Student: The target is the competence protein ComFB from Cyanobacteriota: MEPLIYRNAIEPIVAQEVERQLEKLSPKLVSYINPAQVIAYALNRLPTLYATSEEGWKKQQEKANTELAKEITTAVKWGLNVVLQDPFKSSTPLKLQEQTGDKYERRNTSDRRYNFREHL

The starting minibinder is: MRRMSRRERIAFLIRMLREMAREAKEFIRVLEEQIRTTEDPELAEILREVAEFFYEFVEELEELIRELERALRS

Backbone model:
């Protein structure tokens, strides 16, 4: 049985925006942030733009880059706010599967995430 | 089911943003206390950067609230 292929075209744009905002922070602070958590938070607050064709993918990405640019920037910044307050330092990461539509590559993120709420 | 009017949606969003800003301001106060009391200077530097992030976040939320409040008056 051939796999069904469908992807949310906004995901790589959100991942790029997360990387862009993390680059503004010191490397020391970034080492405490799991970017997958920021990406997931932002995606859950943004519309889904699924596509099944190359033409649909490009159209949906153009929509995201033109019509949703401010919403994406805001959702990522709010995700950073949540993650920096997030008490879930020891959560188990999802496992990569061969047939998932997207891969997340680790970019030297640290497991030494600091939970600022735990010092209250 | 009745759909919310534009004015009702704006008012709800303002309420949500005010709550987010209040929570962020409280978190800033916690960070500032930890900065004052910690004996670890490396931690204090990280906490200061986090506090700066939240100061900017609060300012952005308050600006958006002001924009939405103007929209209700028009």
């Amino acid at each position: 049985m051939e796999p069904l292929i469908y992807r949310n075209a906004i995901e790589p744009i959100v991942a790029q925006e997360v990387e862009r905002q993390l680059e503004k922070l010191s490397p020391k602070l970034v080492s405490y942030i799991n970017p997958a958590q920021v990406i997931a938070y932002a995606l859950n607050r943004l519309p889904t733009l699924y596509a099944t064709s190359e033409e649909g993918w490009k159209k949906q990405q153009e929509k995201a880059n033109t019509e949703l640019a401010k919403e994406i920037t805001t959702a990522v910044k709010w995700g950073l706010n949540v993650v920096l307050q997030d008490p879930f330092k020891s959560s188990t990461p999802l496992k990569l599967q061969e047939q998932t539509g997207d891969k997340y590559e680790r970019r030297n993120t640290s497991d030494r995430r600091y939970n600022f709420r735990e010092h209250l | 089911m009745r759909r919310m009017s534009r004015r009702e949606r704006i008012a709800f969003l303002i309420r949500m943003l005010r709550e987010m800003a209040r929570e962020a301001k409280e978190f800033i106060r916690v960070l500032e206390e930890q900065i004052r009391t910690t004996e670890d200077p490396e931690l204090a530097e990280i906490l200061r950067e986090v506090a700066e992030f939240f100061y900017e976040f609060v300012e952005e939320l308050e600006e958006l609230i002001r924009e939405l409040e103007r929209a209700l008056r028009s």

Tutor: The structures and binding effects we discuss may be plausible, but all are computed rather than measured.

Student: The first trial is E42Q+L43I+F57L. Binder E42 forms a salt bridge with target K28, L43 grazes target Y114, and F57 lies against target W78 and N81. What happens?

Tutor: Computed binding goes down, and no reliable pose emerges. Losing a charge pair and an aromatic ring could both matter, but their effects cannot be separated.

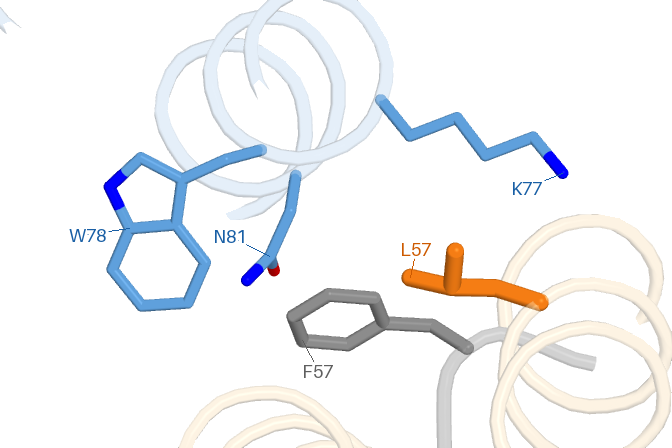
F57L beside target K77, W78 and N81, with the old side chain in gray, the new in orange and target residues in blue. In every panel, a dashed line is a polar contact in that particular model; only those that persist from model to model count as bonds in the text.

Student: What about F27A alone? That phenylalanine, in the binder's first helix, rests on target Q85 and F116.

Tutor: Computed binding goes down, again with an uncertain pose. Alanine removes the whole ring, which probably helps seat this starting design.

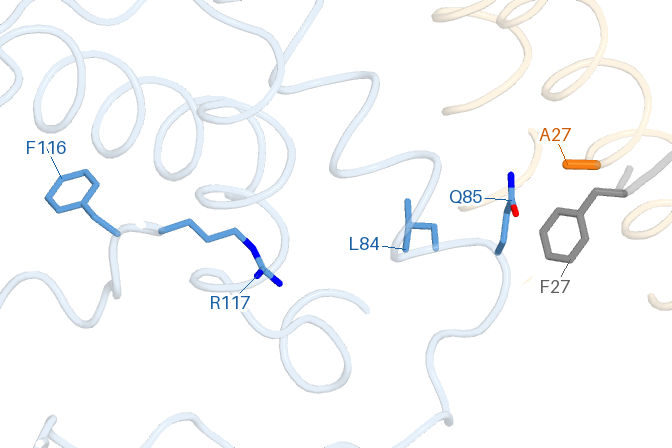
F27A near target L84, Q85, F116 and R117.

Student: And L17V+F27M? Binder L17 touches target W78, and F27 still meets Q85 and F116.

Tutor: Down goes computed binding, with no dependable placement. Valine may be too short to reach the tryptophan, or flexible methionine may replace the ring poorly here.

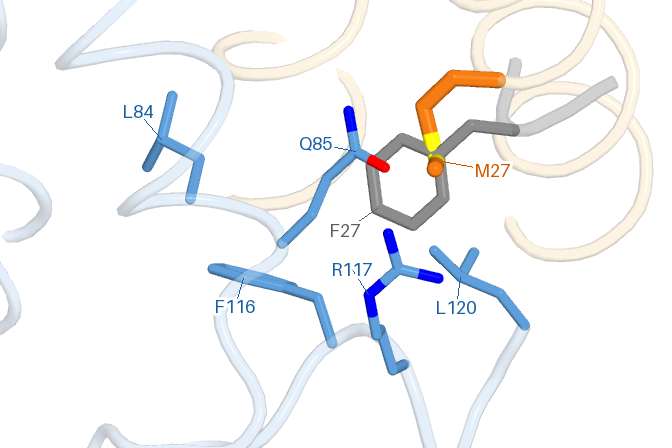
F27M near target L84, Q85, F116, R117 and L120.

Student: Next is F27I+E49Q. F27 has those same partners. E49, in the binder's second helix, lies against target S26 and L29 and hydrogen-bonds to the serine, including its backbone.

Tutor: Computed binding goes down sharply. The pose is too uncertain to read, but neutral glutamine may accept those hydrogen bonds less well than glutamate, adding to any cost of losing the ring.

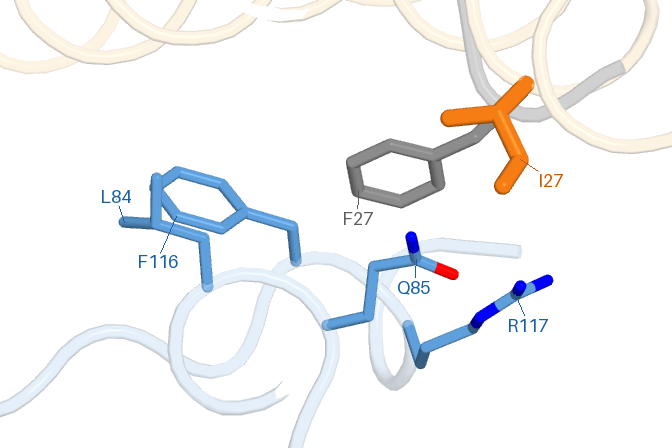
F27I near target L84, Q85, F116 and R117, with the variant laid onto the earlier design's pose.

Student: How does I46L+F54K fare? Binder I46 contacts target K28 and Y32, and F54 covers target N81, L84 and Q85.

Tutor: Computed binding goes up a lot, making this the best design so far. L46 sits against target L29 and Y32, while K54 hydrogen-bonds to target N81, including its backbone. That polar spot may prefer a hydrogen-bond donor to a ring, though the leucine could share the credit.

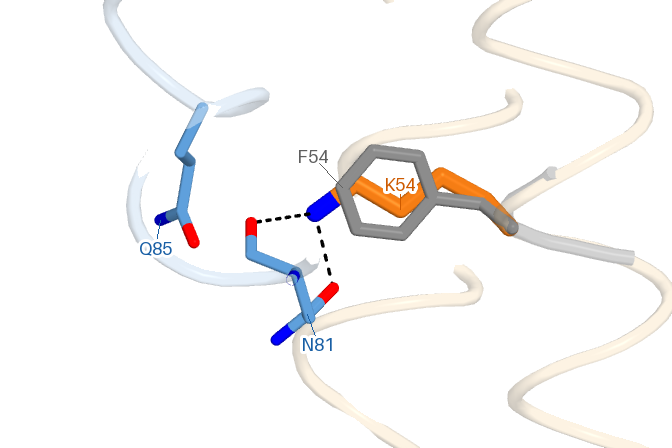
F54K beside target N81 and Q85, with the old binder laid onto the new pose.

Student: On that design we have F27Q+V50I+E60D. Binder F27 now rests only on target Q85, V50 touches target L29 and L84, and E60 pairs with target K77.

Tutor: Computed binding goes up, so all three mutations carry forward. Each keeps its partners, but the pose shifts and binder L43 gains target F88. Isoleucine may fill the space between the leucines better. Glutamine plausibly suits polar Q85, especially as the ring had already left target F116. No mutation can claim the gain alone.

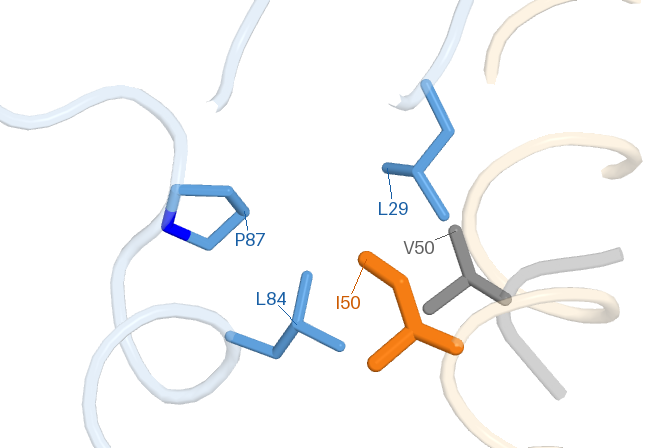
V50I among target L29, L84 and P87.

Student: What about E49K+F53K+L61V? Binder E49 bonds to target S26 between L25 and L29, F53 nestles among target K77, L80, N81 and L84, and L61 brushes target W78.

Tutor: Computed binding goes down steeply, leaving no trustworthy pose. Lysine cannot accept glutamate's hydrogen bonds, and at position 53 it would put a positive charge into a largely greasy patch beside target K77. Either could be costly.

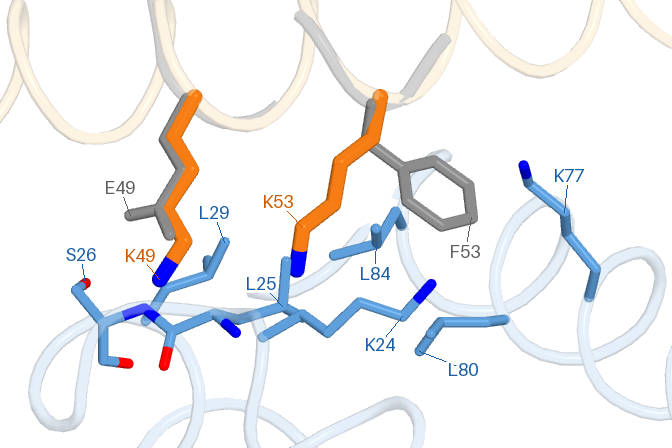
F53K and E49K near target K24, L25, S26, L29, K77, L80 and L84, with the variant laid onto the earlier design's pose.

Student: And M20R+E23W+F57L? Binder M20 leans on target W78, E23 has no consistent partner, and F57 meets target K77, W78 and N81.

Tutor: This sends computed binding down. R20 and L57 keep the old partners and W23 reaches target W78 and Q85, but binder L17 loses W78. The bulky newcomers may crowd the tryptophan, or leucine may cover it less well than phenylalanine.

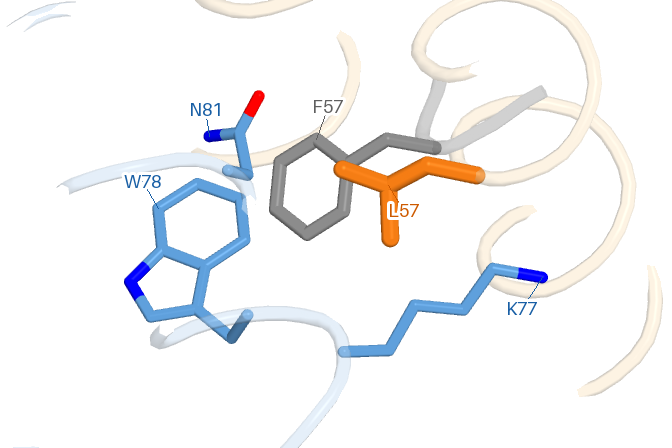
F57L beside target K77, W78 and N81.

Student: Now L43A+E49Y+K54E. Binder L43 sits on target F88, E49 hydrogen-bonds to target S26, and K54 to target N81.

Tutor: Computed binding goes down heavily. Y49 still touches target S26 and L29 but makes no hydrogen bonds, while A43 and E54 hardly reach their partners. Binder L46 trades target K28 for F88, and I50 gains target P87. That new packing probably cannot repay the loss of both polar anchors.

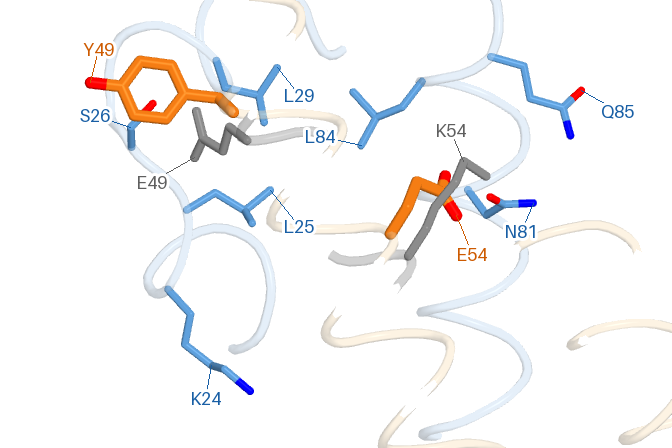
E49Y and K54E near target K24, L25, S26, L29, N81, L84 and Q85.

Student: What does Q34D+L46Y do? Binder Q34 has no lasting target contact, and L46 lies against target K28 and L29.

Tutor: It takes computed binding far down. D34 stays clear of the target, while Y46 meets target L29, Y32 and P87. The pose shifts and binder L43 loses target F88. Tyrosine may be too large here, although aspartate could also weaken the binder's first helix.

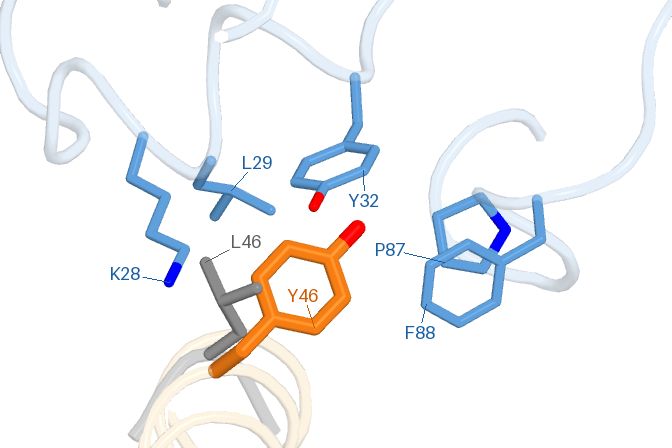
L46Y among target K28, L29, Y32, P87 and F88.

Student: How about K54A+E56D? Binder K54 hydrogen-bonds to target N81, and E56 just skims target K77.

Tutor: Computed binding goes down a long way. A54 scarcely meets N81, D56 has no regular partner, and in the shifted pose binder L17 leaves target W78. The missing lysine bonds seem the likelier cause, since E56 made so little contact.

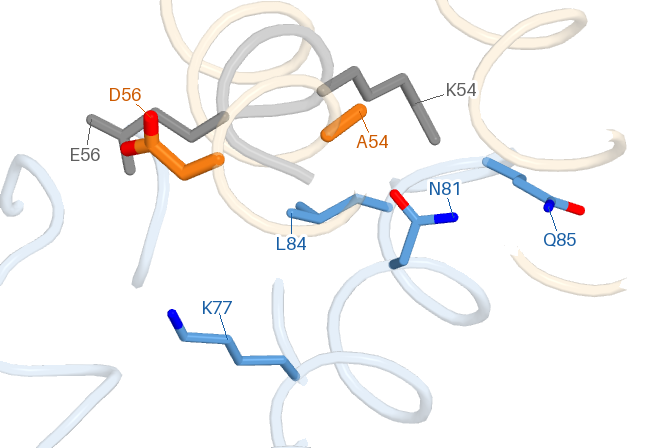
K54A and E56D near target K77, N81, L84 and Q85.

Student: And K54S alone, replacing the same lysine at target N81?

Tutor: Again computed binding goes down sharply. Serine bonds to N81 but loses the backbone hydrogen bond. The pose shifts, binder Q27 gains bonds to target N81 and Q85, and L17 loses target W78. This isolates position 54 and suggests that lysine's reach or charge matters, beyond simply offering a hydrogen bond.

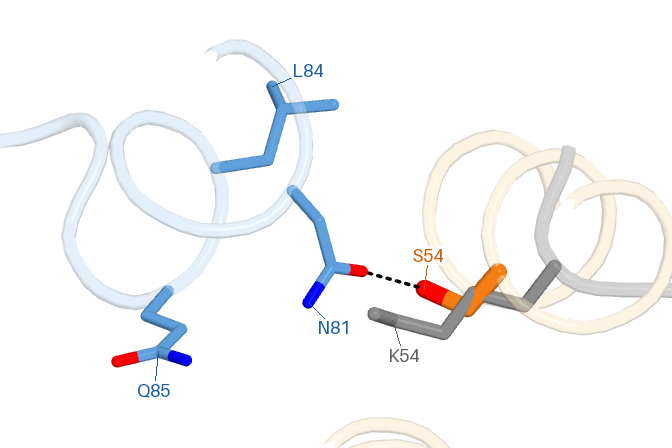
K54S near target N81, L84 and Q85.

Student: Next is A24L. This alanine in the binder's first helix has no stable contact with the target.

Tutor: Computed binding goes up, and this becomes the best design so far. L24 lands on target W78 and the pose shifts: binder L13 and M16 gain target F116, and M20 gains target Y114. Meanwhile binder L17 leaves W78, F57 leaves target N81, and K54 gives up its backbone bond, so those contacts appear dispensable in this pose. Leucine likely fills a gap beside the tryptophan and settles the first helix against the target's C-terminal loop.

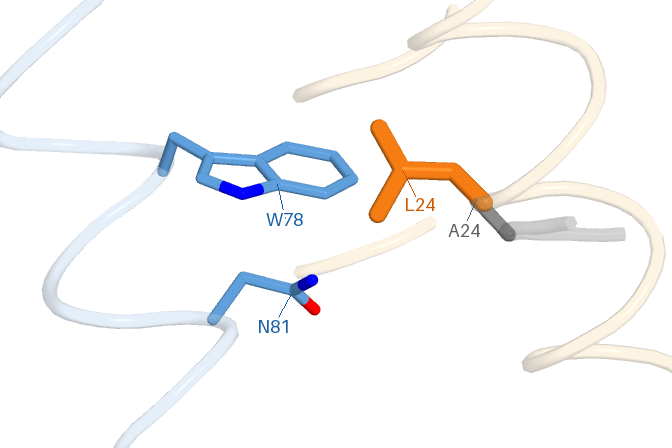
A24L beside target W78 and N81.

Student: What about L64A? Binder L64 rests against target K70.

Tutor: Computed binding holds about level, so the leucine stays. A64 loses the contact, and binder Q27 loses a hydrogen bond to target Q85. Neither seems to contribute much.

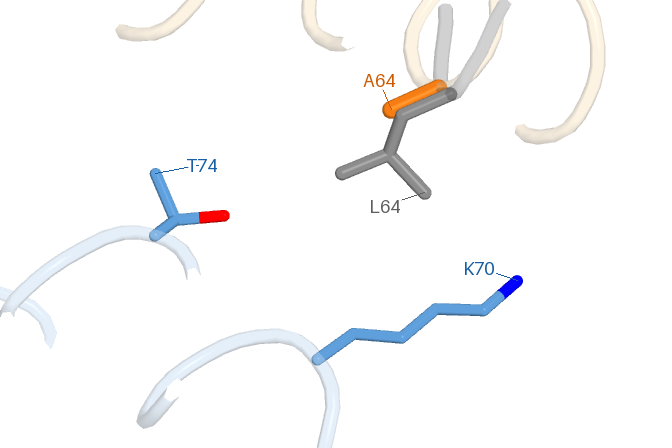
L64A near target K70 and T74.

Student: And E19D? Binder E19 only grazes target Y114.

Tutor: Computed binding is essentially unchanged, and the mutation is not kept. Aspartate grazes Y114 too, so shortening this peripheral acid probably matters little.

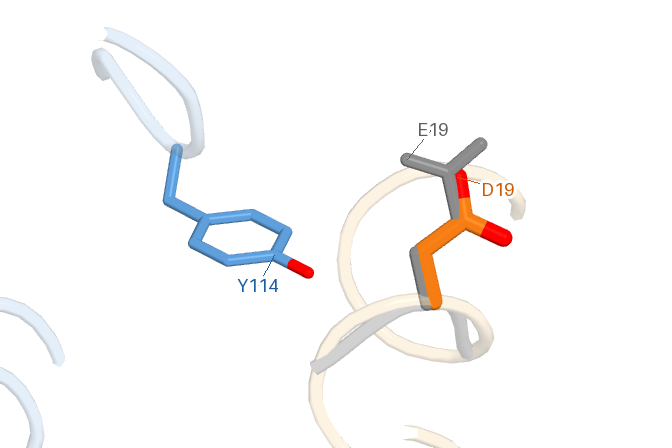
E19D beside target Y114.

Student: What happens with M16Y+E23V+K54D? Binder M16 lies on target Y114 and F116. E23 now touches target W78, forms a salt bridge with R113 and hydrogen-bonds to Y114. K54 bonds to target N81.

Tutor: Computed binding goes down. Y16 merely brushes target R45, V23 keeps only W78, and D54 still bonds to N81. As the pose shifts, binder L13 loses target F116 and M20 loses Y114. Releasing that loop is a likely cause, though losing the lysine may contribute.

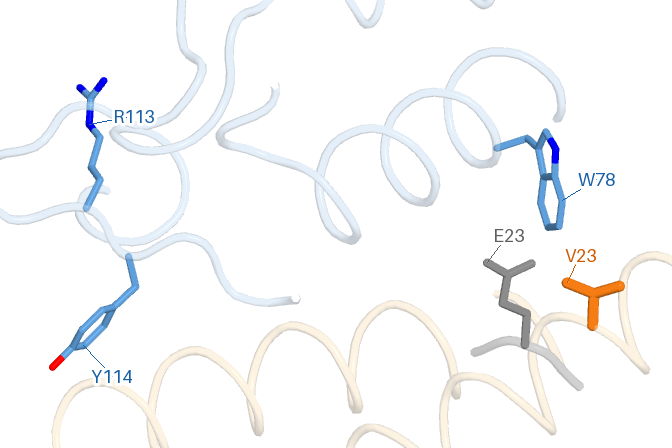
E23V near target W78, R113 and Y114.

Student: Which design is best overall?

Tutor: The one carrying A24L+F27Q+I46L+V50I+F54K+E60D. Its computed binding is far above that of the start, and its interface is confidently predicted.

Its sequence is: MRRMSRRERIAFLIRMLREMARELKEQIRVLEEQIRTTEDPELAELLREIAEFKYEFVEDLEELIRELERALRS

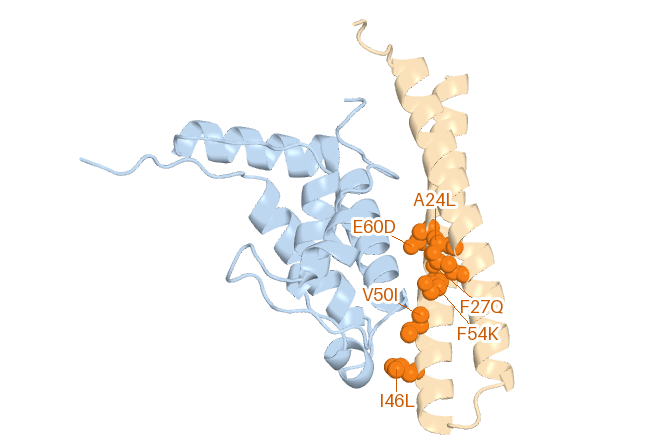
The whole final complex, with the target pale blue, the binder pale orange and side chains that differ from the start as orange spheres.

Student: So what does this target want from a binder?

Tutor: The predictions favor well-fitted nonpolar side chains with a few polar anchors. Binder M20, L24 and F57 surround target W78, where leucine at 24 has the support of a single mutation. Binder L46, I50 and F53 cover the patch formed by target L29, Y32, L80 and L84, and L43 meets target F88. Binder L13 and M16 hold target F116 in the C-terminal loop.

For polar contacts, they favor lysine at binder position 54 and glutamine at 27, facing target N81 and Q85, and glutamate at 49 for target S26. Acids at binder positions 23, 42 and 60 pair with target R113, K28 and K77, though none was tested alone. Binder positions 19 and 64 look tolerant.

The predictions argue against short or acidic replacements for binder K54, most directly serine. With less certainty, because those mutations came in groups, they also argue against replacing E49, a charge at 53, tyrosine at 46, leucine at 57, and changes that pull the first helix off the target's loop.